# Substitutions in a nanobody designed against YjaB

The target was the N-acetyltransferase YjaB: MTVVLRAATAGDGAAVAEVYLRSYDTALPDVRRPHTDDEVREYIRHVVIPRGTTWVARAAGSVVGMMVLDGERLGQLYLDPAWRGRGIGDRFVALAKERSPDGLTLWTFQVNAPARRFYERHGFTPTQWTDGDNEEGEPDVRYDWRP

The starting nanobody, numbered sequentially, was: EVQLVESGGGLVQPGGSLRLSCAASGFTFSDELMYWVRQAPGKGLEWVATISKDGDETYYVDSVKGRFTISRDNAKKSLYLQMNSLRAEDTAVYYCARDGPFPFYHYRRREYSKYRGQGTLVTVSS

In silico complex, binder last:
Amino acid sequence: MTVVLRAATAGDGAAVAEVYLRSYDTALPDVRRPHTDDEVREYIRHVVIPRGTTWVARAAGSVVGMMVLDGERLGQLYLDPAWRGRGIGDRFVALAKERSPDGLTLWTFQVNAPARRFYERHGFTPTQWTDGDNEEGEPDVRYDWRP
Amino acid sequence: EVQLVESGGGLVQPGGSLRLSCAASGFTFSDELMYWVRQAPGKGLEWVATISKDGDETYYVDSVKGRFTISRDNAKKSLYLQMNSLRAEDTAVYYCARDGPFPFYHYRRREYSKYRGQGTLVTVSS
Repeated sequence: MTVVLRAATAGDGAAVAEVYLRSYDTALPDVRRPHTDDEVREYIRHVVIPRGTTWVARAAGSVVGMMVLDGERLGQLYLDPAWRGRGIGDRFVALAKERSPDGLTLWTFQVNAPARRFYERHGFTPTQWTDGDNEEGEPDVRYDWRP
Repeated sequence: EVQLVESGGGLVQPGGSLRLSCAASGFTFSDELMYWVRQAPGKGLEWVATISKDGDETYYVDSVKGRFTISRDNAKKSLYLQMNSLRAEDTAVYYCARDGPFPFYHYRRREYSKYRGQGTLVTVSS
């Protein structure tokens, strides 16, 4: 099955929102979402996508993954739960390193052990911990990658 | 230092109008998309409107379409929201924002002043 990564277009907004919601709910069941599903859908379509910083992974005619990369900041990386474990995340990180070769920064929740293991495997190191200085109120950790 | 200062909020009756303004400094205003977001009491941030760098494209949340108009003046480094036909559900603190609402939920609280102002309260009530 061929997976293609490309920049998102305006038509991808709904599909990106569904990947985000499904992935979040599966990976982070104990972290509150401060916004309803419809608020997230509207926000992704009308705020996130127009910025031009979103990449999608497509397979079998569907969007199966999304990444937001804004300069050196890897803001979001989510995969459809049914498509995890197939190297798509590895390809997104490779794309991010190619687009930001001098380094990358991201934040992830401290409780998200799978994400933390994933980023550490890709050469990211934790550099700062918080007690939840974010909208969710959930402790997070900054990771940095340098070539 | 980045600053975004909103003004123009107040108490208005249903059906009334208000014009919000935002004065921007400390960054290249004309290089960035700009946004209005709002927060009603006890609720999360809601995106209201987006305007492109040159002002040629505008987007609105469905609940305000036809009633609100976002505009910008790049020479004055100013962003505006004309709000007409106001309704009780428009009651909120309105924020001028230079990035999407808040890093897709990952910006630090102490970083908020780089991306949005302190807000201006709009109360729509009889």

All effects on binding were estimated from computed structures, and none was tested experimentally.

## D to Q at 99, F to Q at 104

Substituting D to Q at position 99 and F to Q at position 104, both in CDR3, was predicted to weaken binding. In the starting template, D99 formed a salt bridge with target R51, and F104 nestled among target Y20, Y43, I44, V48, V68 and Q76. The variant could not be placed reliably, and the two effects could not be separated.

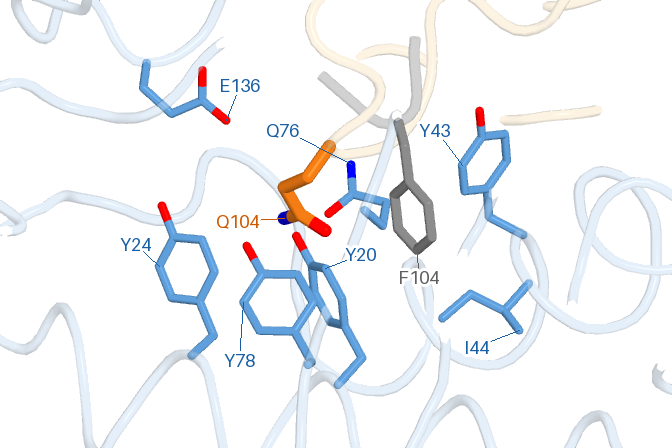
F (gray) to Q (orange) at position 104, overlaid on the template pose, with target Y20, Y43 and Q76 in blue. Throughout, dashed lines are the polar contacts of just the one model drawn; the text counts only contacts that most of the models share.

## F to H at 104

With F to H at position 104 alone, the modelled interface deteriorated. No dependable binding orientation emerged. Histidine is aromatic but smaller and more polar, and probably suited the largely hydrophobic pocket less well.

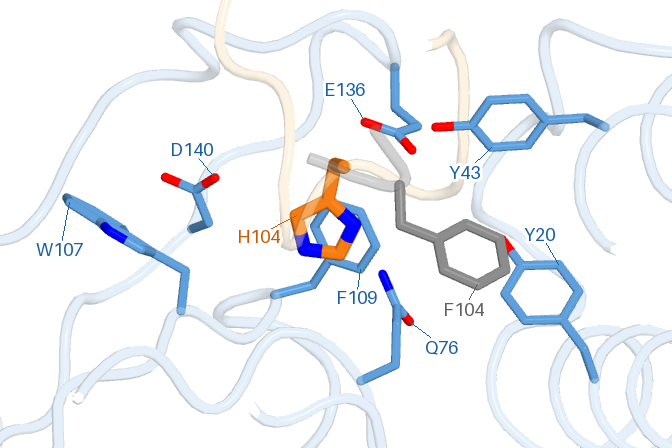
F to H at position 104, overlaid on the template pose near target Y20, Y43 and Q76.

## R to S at 110

R to S at position 110, in CDR3, gave a large predicted gain and became the template. Arginine had only grazed target Q128 and D133, and serine stayed marginal. Elsewhere, binder W47 and P103 gained packing against target Y43, and binder Y59 against target H46, while F104 left target V68. Removing a long, charged side chain may have let the loop settle better.

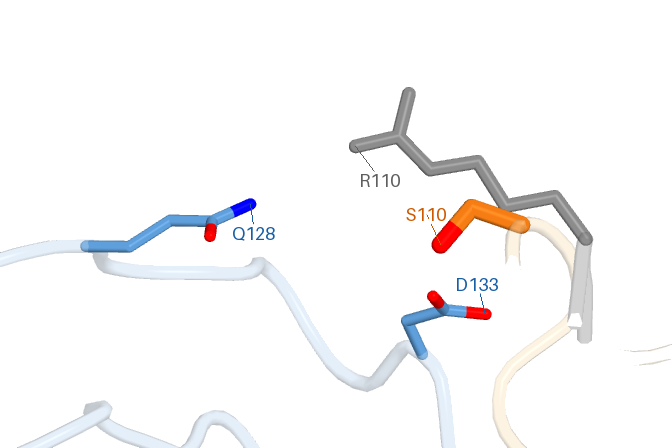
R to S at position 110, beside target Q128 and D133.

## G to R at 100, P to D at 101

Combining G to R at position 100 with P to D at position 101 was predicted to weaken binding greatly. Binder P101 had rested on target V47 and made a backbone hydrogen bond to target Y43, while G100 skimmed target R51. Neither replacement held a steady contact, suggesting that these charged residues disrupted the local shape of CDR3.

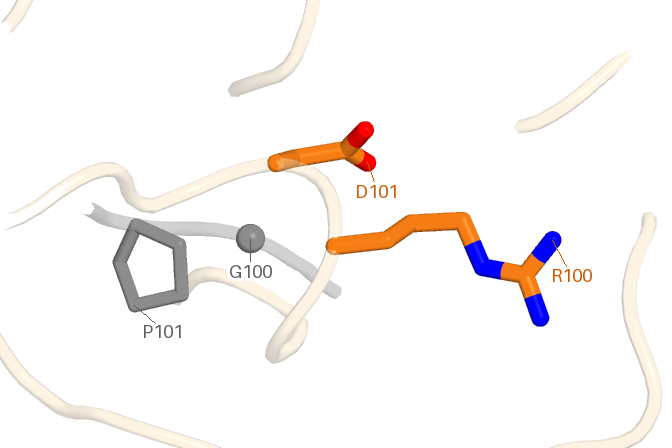
G to R at position 100 and P to D at position 101, with the template overlaid on the variant pose.

## Y to W at 59 and 105

Y to W at positions 59 and 105 left predicted binding essentially unchanged, so the template stayed. In CDR2, W59 preserved the packing against target H46 and P50. In CDR3, position 105 traded a hydrogen bond and packing with target R73 for packing against target Y43. Larger rings appeared tolerable.

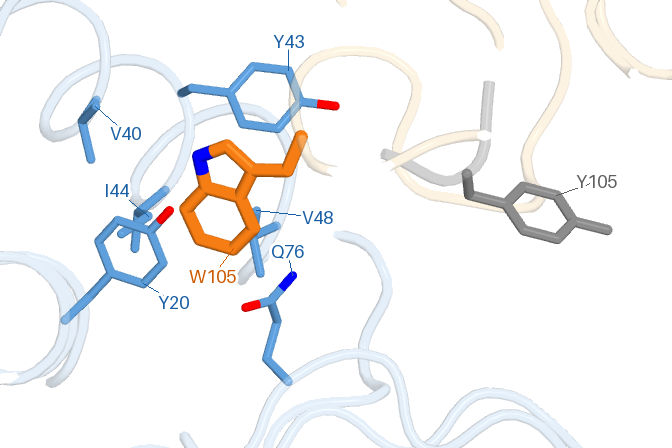
Y to W at position 105 in the variant pose, near target V40, Y43 and I44.

## T to W at 50, F to S at 104

A large predicted loss followed T to W at position 50 and F to S at position 104. T50, in CDR2, had hydrogen-bonded to the backbone of target H46, and F104 had lain against target Y20 and Q76. The variant's placement was uncertain. Crowding at position 50, lost packing at 104, or both could have been responsible.

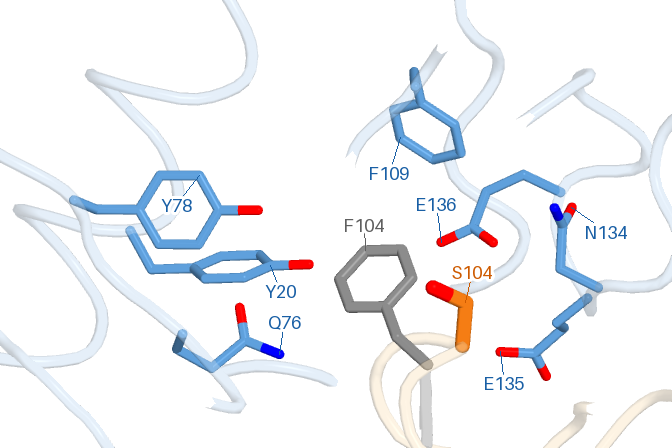
F to S at position 104, with target Y20, Q76 and Y78.

## Y to Q at 105, Y to N at 107

The modelled interface deteriorated sharply with Y to Q at position 105 and Y to N at position 107. Binder Q105 lost the tyrosine's hydrogen bond and packing with target R73, whereas position 107 remained at the fringe of target D133, N134 and E135. That hinted at position 105, although neither substitution was isolated.

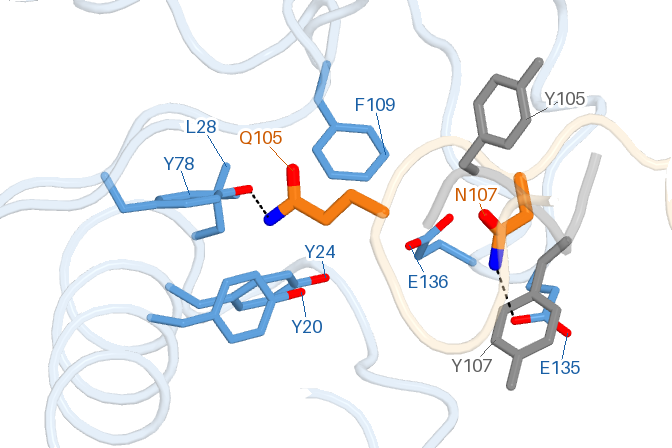
Y to Q at position 105 and Y to N at position 107 in the variant pose, with target Y20, F109 and E135.

## D to A at 99, G to P at 100

D to A at position 99 with G to P at position 100 was predicted to strengthen binding, and both were carried forward. Alanine gave up the salt bridge to target R51 but removed a negative charge near target D70. Proline packed against target V47 and R51, where glycine had offered little, and binder Y35 and R98 gained hydrogen bonds to that arginine. Reduced repulsion and a stiffer, better-packed loop plausibly outweighed the lost contacts.

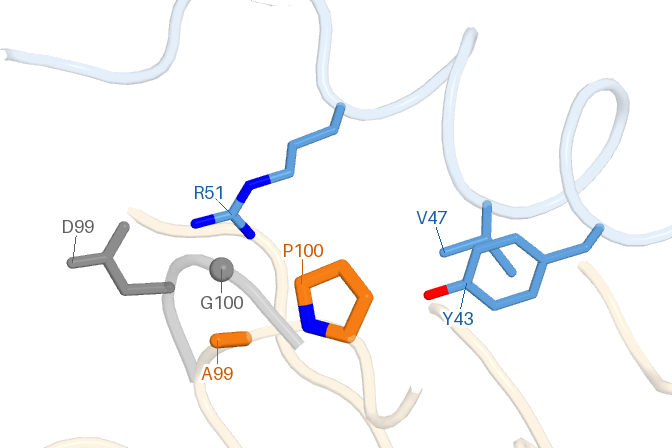
D to A at position 99 and G to P at position 100 in the variant pose, near target V47 and R51.

## P to I at 100, Y to Q at 105

P to I at position 100 and Y to Q at position 105 produced a predicted loss. The binder shifted, with I100 retaining target V47 but not R51. Binder Y105 had by now been lying against target R51, V68 and D70, whereas glutamine offered only a backbone hydrogen bond to target R73. Losing either ring may have loosened the fit.

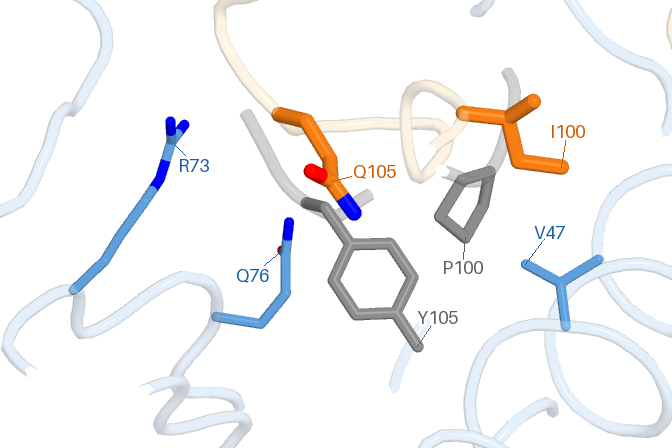
P to I at position 100 and Y to Q at position 105 in the variant pose, near target V47 and R73.

## Y to R at 59

On its own, Y to R at position 59 was predicted to weaken binding. Arginine kept contact with target P50 and hydrogen-bonded to the backbone of target R45, but packing against target H46 disappeared as the binder moved. An aromatic face seemed to suit this helix better.

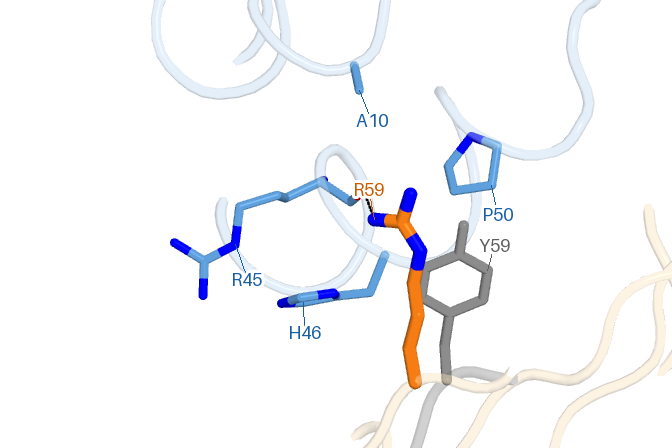
Y to R at position 59, beside target R45, H46 and P50.

## Y to N at 59, Y to P at 105

Pairing Y to N at position 59 with Y to P at position 105 caused a large predicted loss. The short asparagine scarcely reached target H46 and P50. In a shifted pose, position 105 left target R51, V68 and D70 for Y20, F109 and E136, which apparently did not compensate for the missing aromatic packing.

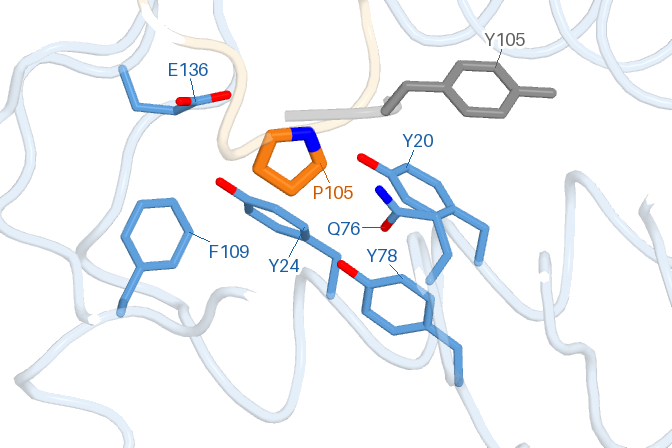
Y to P at position 105 in the variant pose, with target Y20, F109 and E136.

## F to I at 102, F to Y at 104

With F to I at position 102 and F to Y at position 104, the modelled interface deteriorated. Binder I102 kept the backbone hydrogen bond to target Y43 but packed against target E135 instead of H35 and Y43. Binder Y104 retained target Y43 and V48 while losing Y20, I44 and Q76. Its hydroxyl may have fitted the pocket poorly, though either substitution could have contributed.

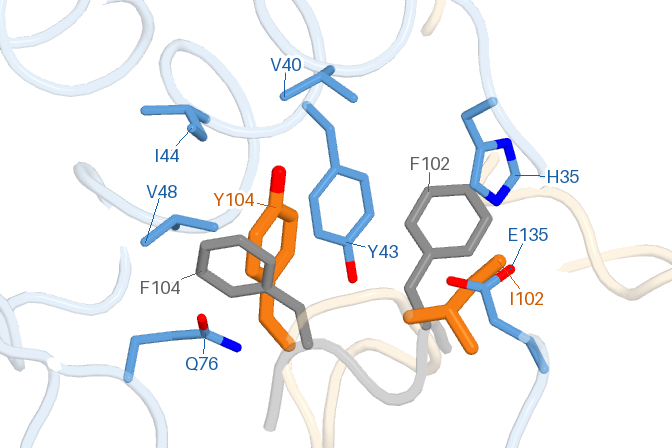
F to I at position 102 and F to Y at position 104, near target H35, Y43 and V48.

## Y to K at 107

Y to K at position 107 made little difference to predicted binding and was not kept. A hydrogen bond to target D70 and packing against target R73 vanished, perhaps offset by new polar contacts from binder R108 and R109 to the target's G132–N134 loop.

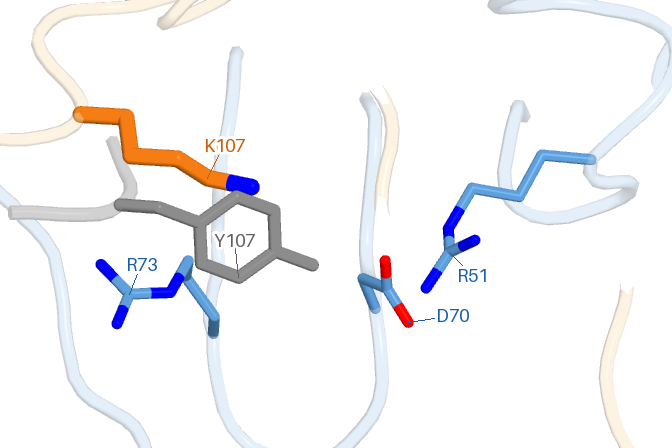
Y to K at position 107, with target D70 and R73.

## Y to L at 107

The modelled interface held level with Y to L at position 107, and the template stayed. Leucine lost the hydrogen bond to target D70 and merely brushed target R73, suggesting that the tyrosine's contacts contributed little.

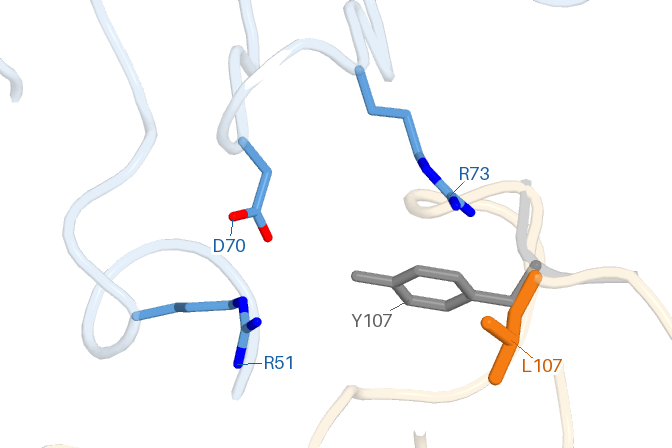
Y to L at position 107, near target R51, D70 and R73.

## R to K at 108, R to S at 109

R to K at position 108 and R to S at position 109 brought a predicted gain, and both entered the template. Lysine preserved the packing with target W107, the backbone bond to target D133 and the salt bridge to target D140, and added packing against that D133. Serine surrendered a salt bridge to target D133. The contacts did not clearly explain the gain.

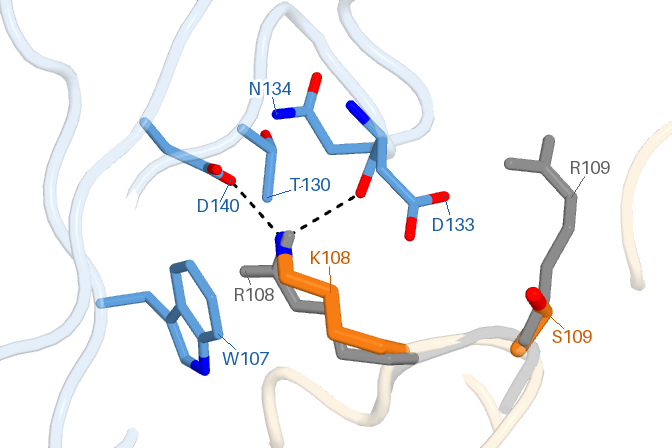
R to K at position 108 and R to S at position 109, beside target W107, D133 and D140.

## R to W at 98, K to H at 108

R to W at position 98 with K to H at position 108 gave no clear predicted change and was not adopted. Binder position 98 still bonded to target R51 through its backbone, which needs no particular side chain. Histidine kept lysine's partners, with a hydrogen bond replacing the salt bridge to target D140.

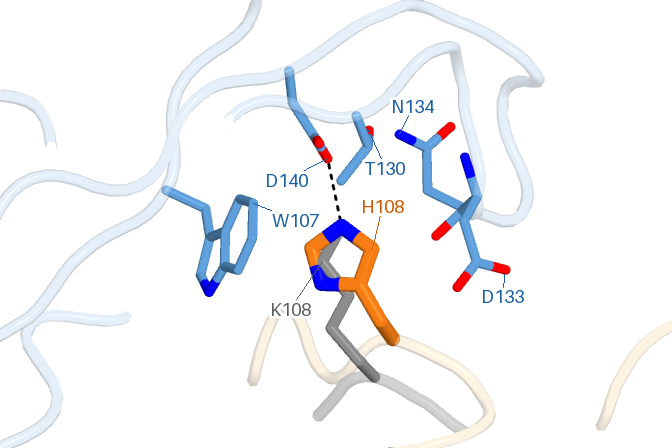
K to H at position 108, with target W107, D133 and D140.

## H to S at 106

After H to S at position 106, predicted binding was similar, and the template stayed. Serine lost histidine's contacts with target G75 and Q76 but still touched target W107. A new backbone hydrogen bond to target R73 may have compensated.

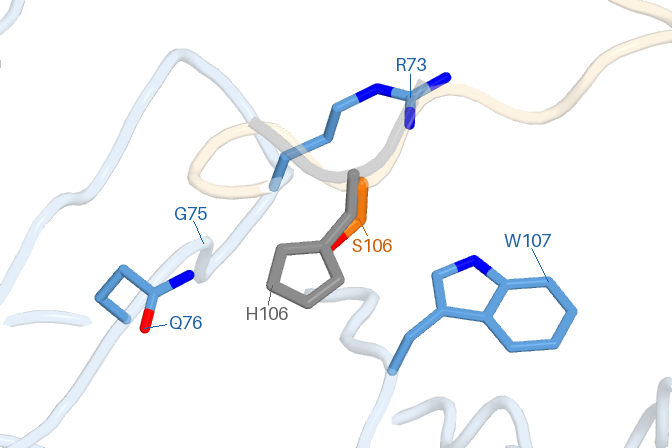
H to S at position 106, among target R73, G75, Q76 and W107.

## K to N at 108, S to R at 109

K to N at position 108 and S to R at position 109 left the modelled interface about as favorable, and neither was kept. The binder shifted and position 108 lost its hold on target W107, D133 and D140, while position 109 remained peripheral. Why this cost so little was not evident from the contacts.

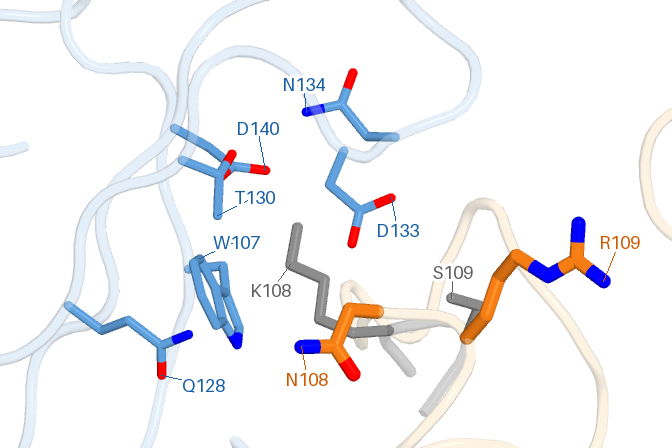
K to N at position 108 and S to R at position 109, near target W107, Q128 and D133.

## The final design and what the predictions favored

The best design carried D to A at position 99, G to P at position 100, R to K at position 108, and R to S at positions 109 and 110, for a large predicted gain over the start.

Its sequence was: EVQLVESGGGLVQPGGSLRLSCAASGFTFSDELMYWVRQAPGKGLEWVATISKDGDETYYVDSVKGRFTISRDNAKKSLYLQMNSLRAEDTAVYYCARAPPFPFYHYKSSEYSKYRGQGTLVTVSS

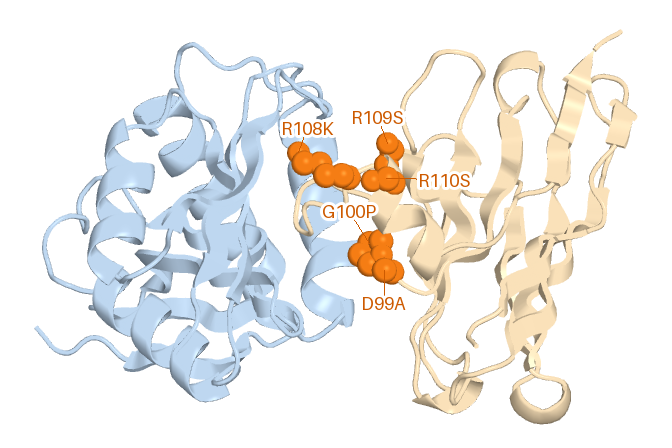
The final complex, with the target pale blue, the binder pale orange and the substituted side chains as orange spheres.

The predictions favored an interface built on aromatic packing. The clearest preferences were phenylalanine at binder position 104, among target Y20, Y43, I44, V48 and Q76, and an aromatic ring at 59, against target H46 and P50. Paired substitutions also supported rings at binder positions 102 and 105, proline at 101, and a small neutral residue at 99 followed by proline near target V47 and R51.

Further along CDR3, serine was strongly preferred to arginine at 110, and K108 with S109 to the original arginines. Positions 106 to 109 otherwise tolerated several changes, even the loss of salt bridges. The changes to avoid were polar replacements at 104, nonaromatic residues at 59 or 105, and a charged pair at 100 and 101.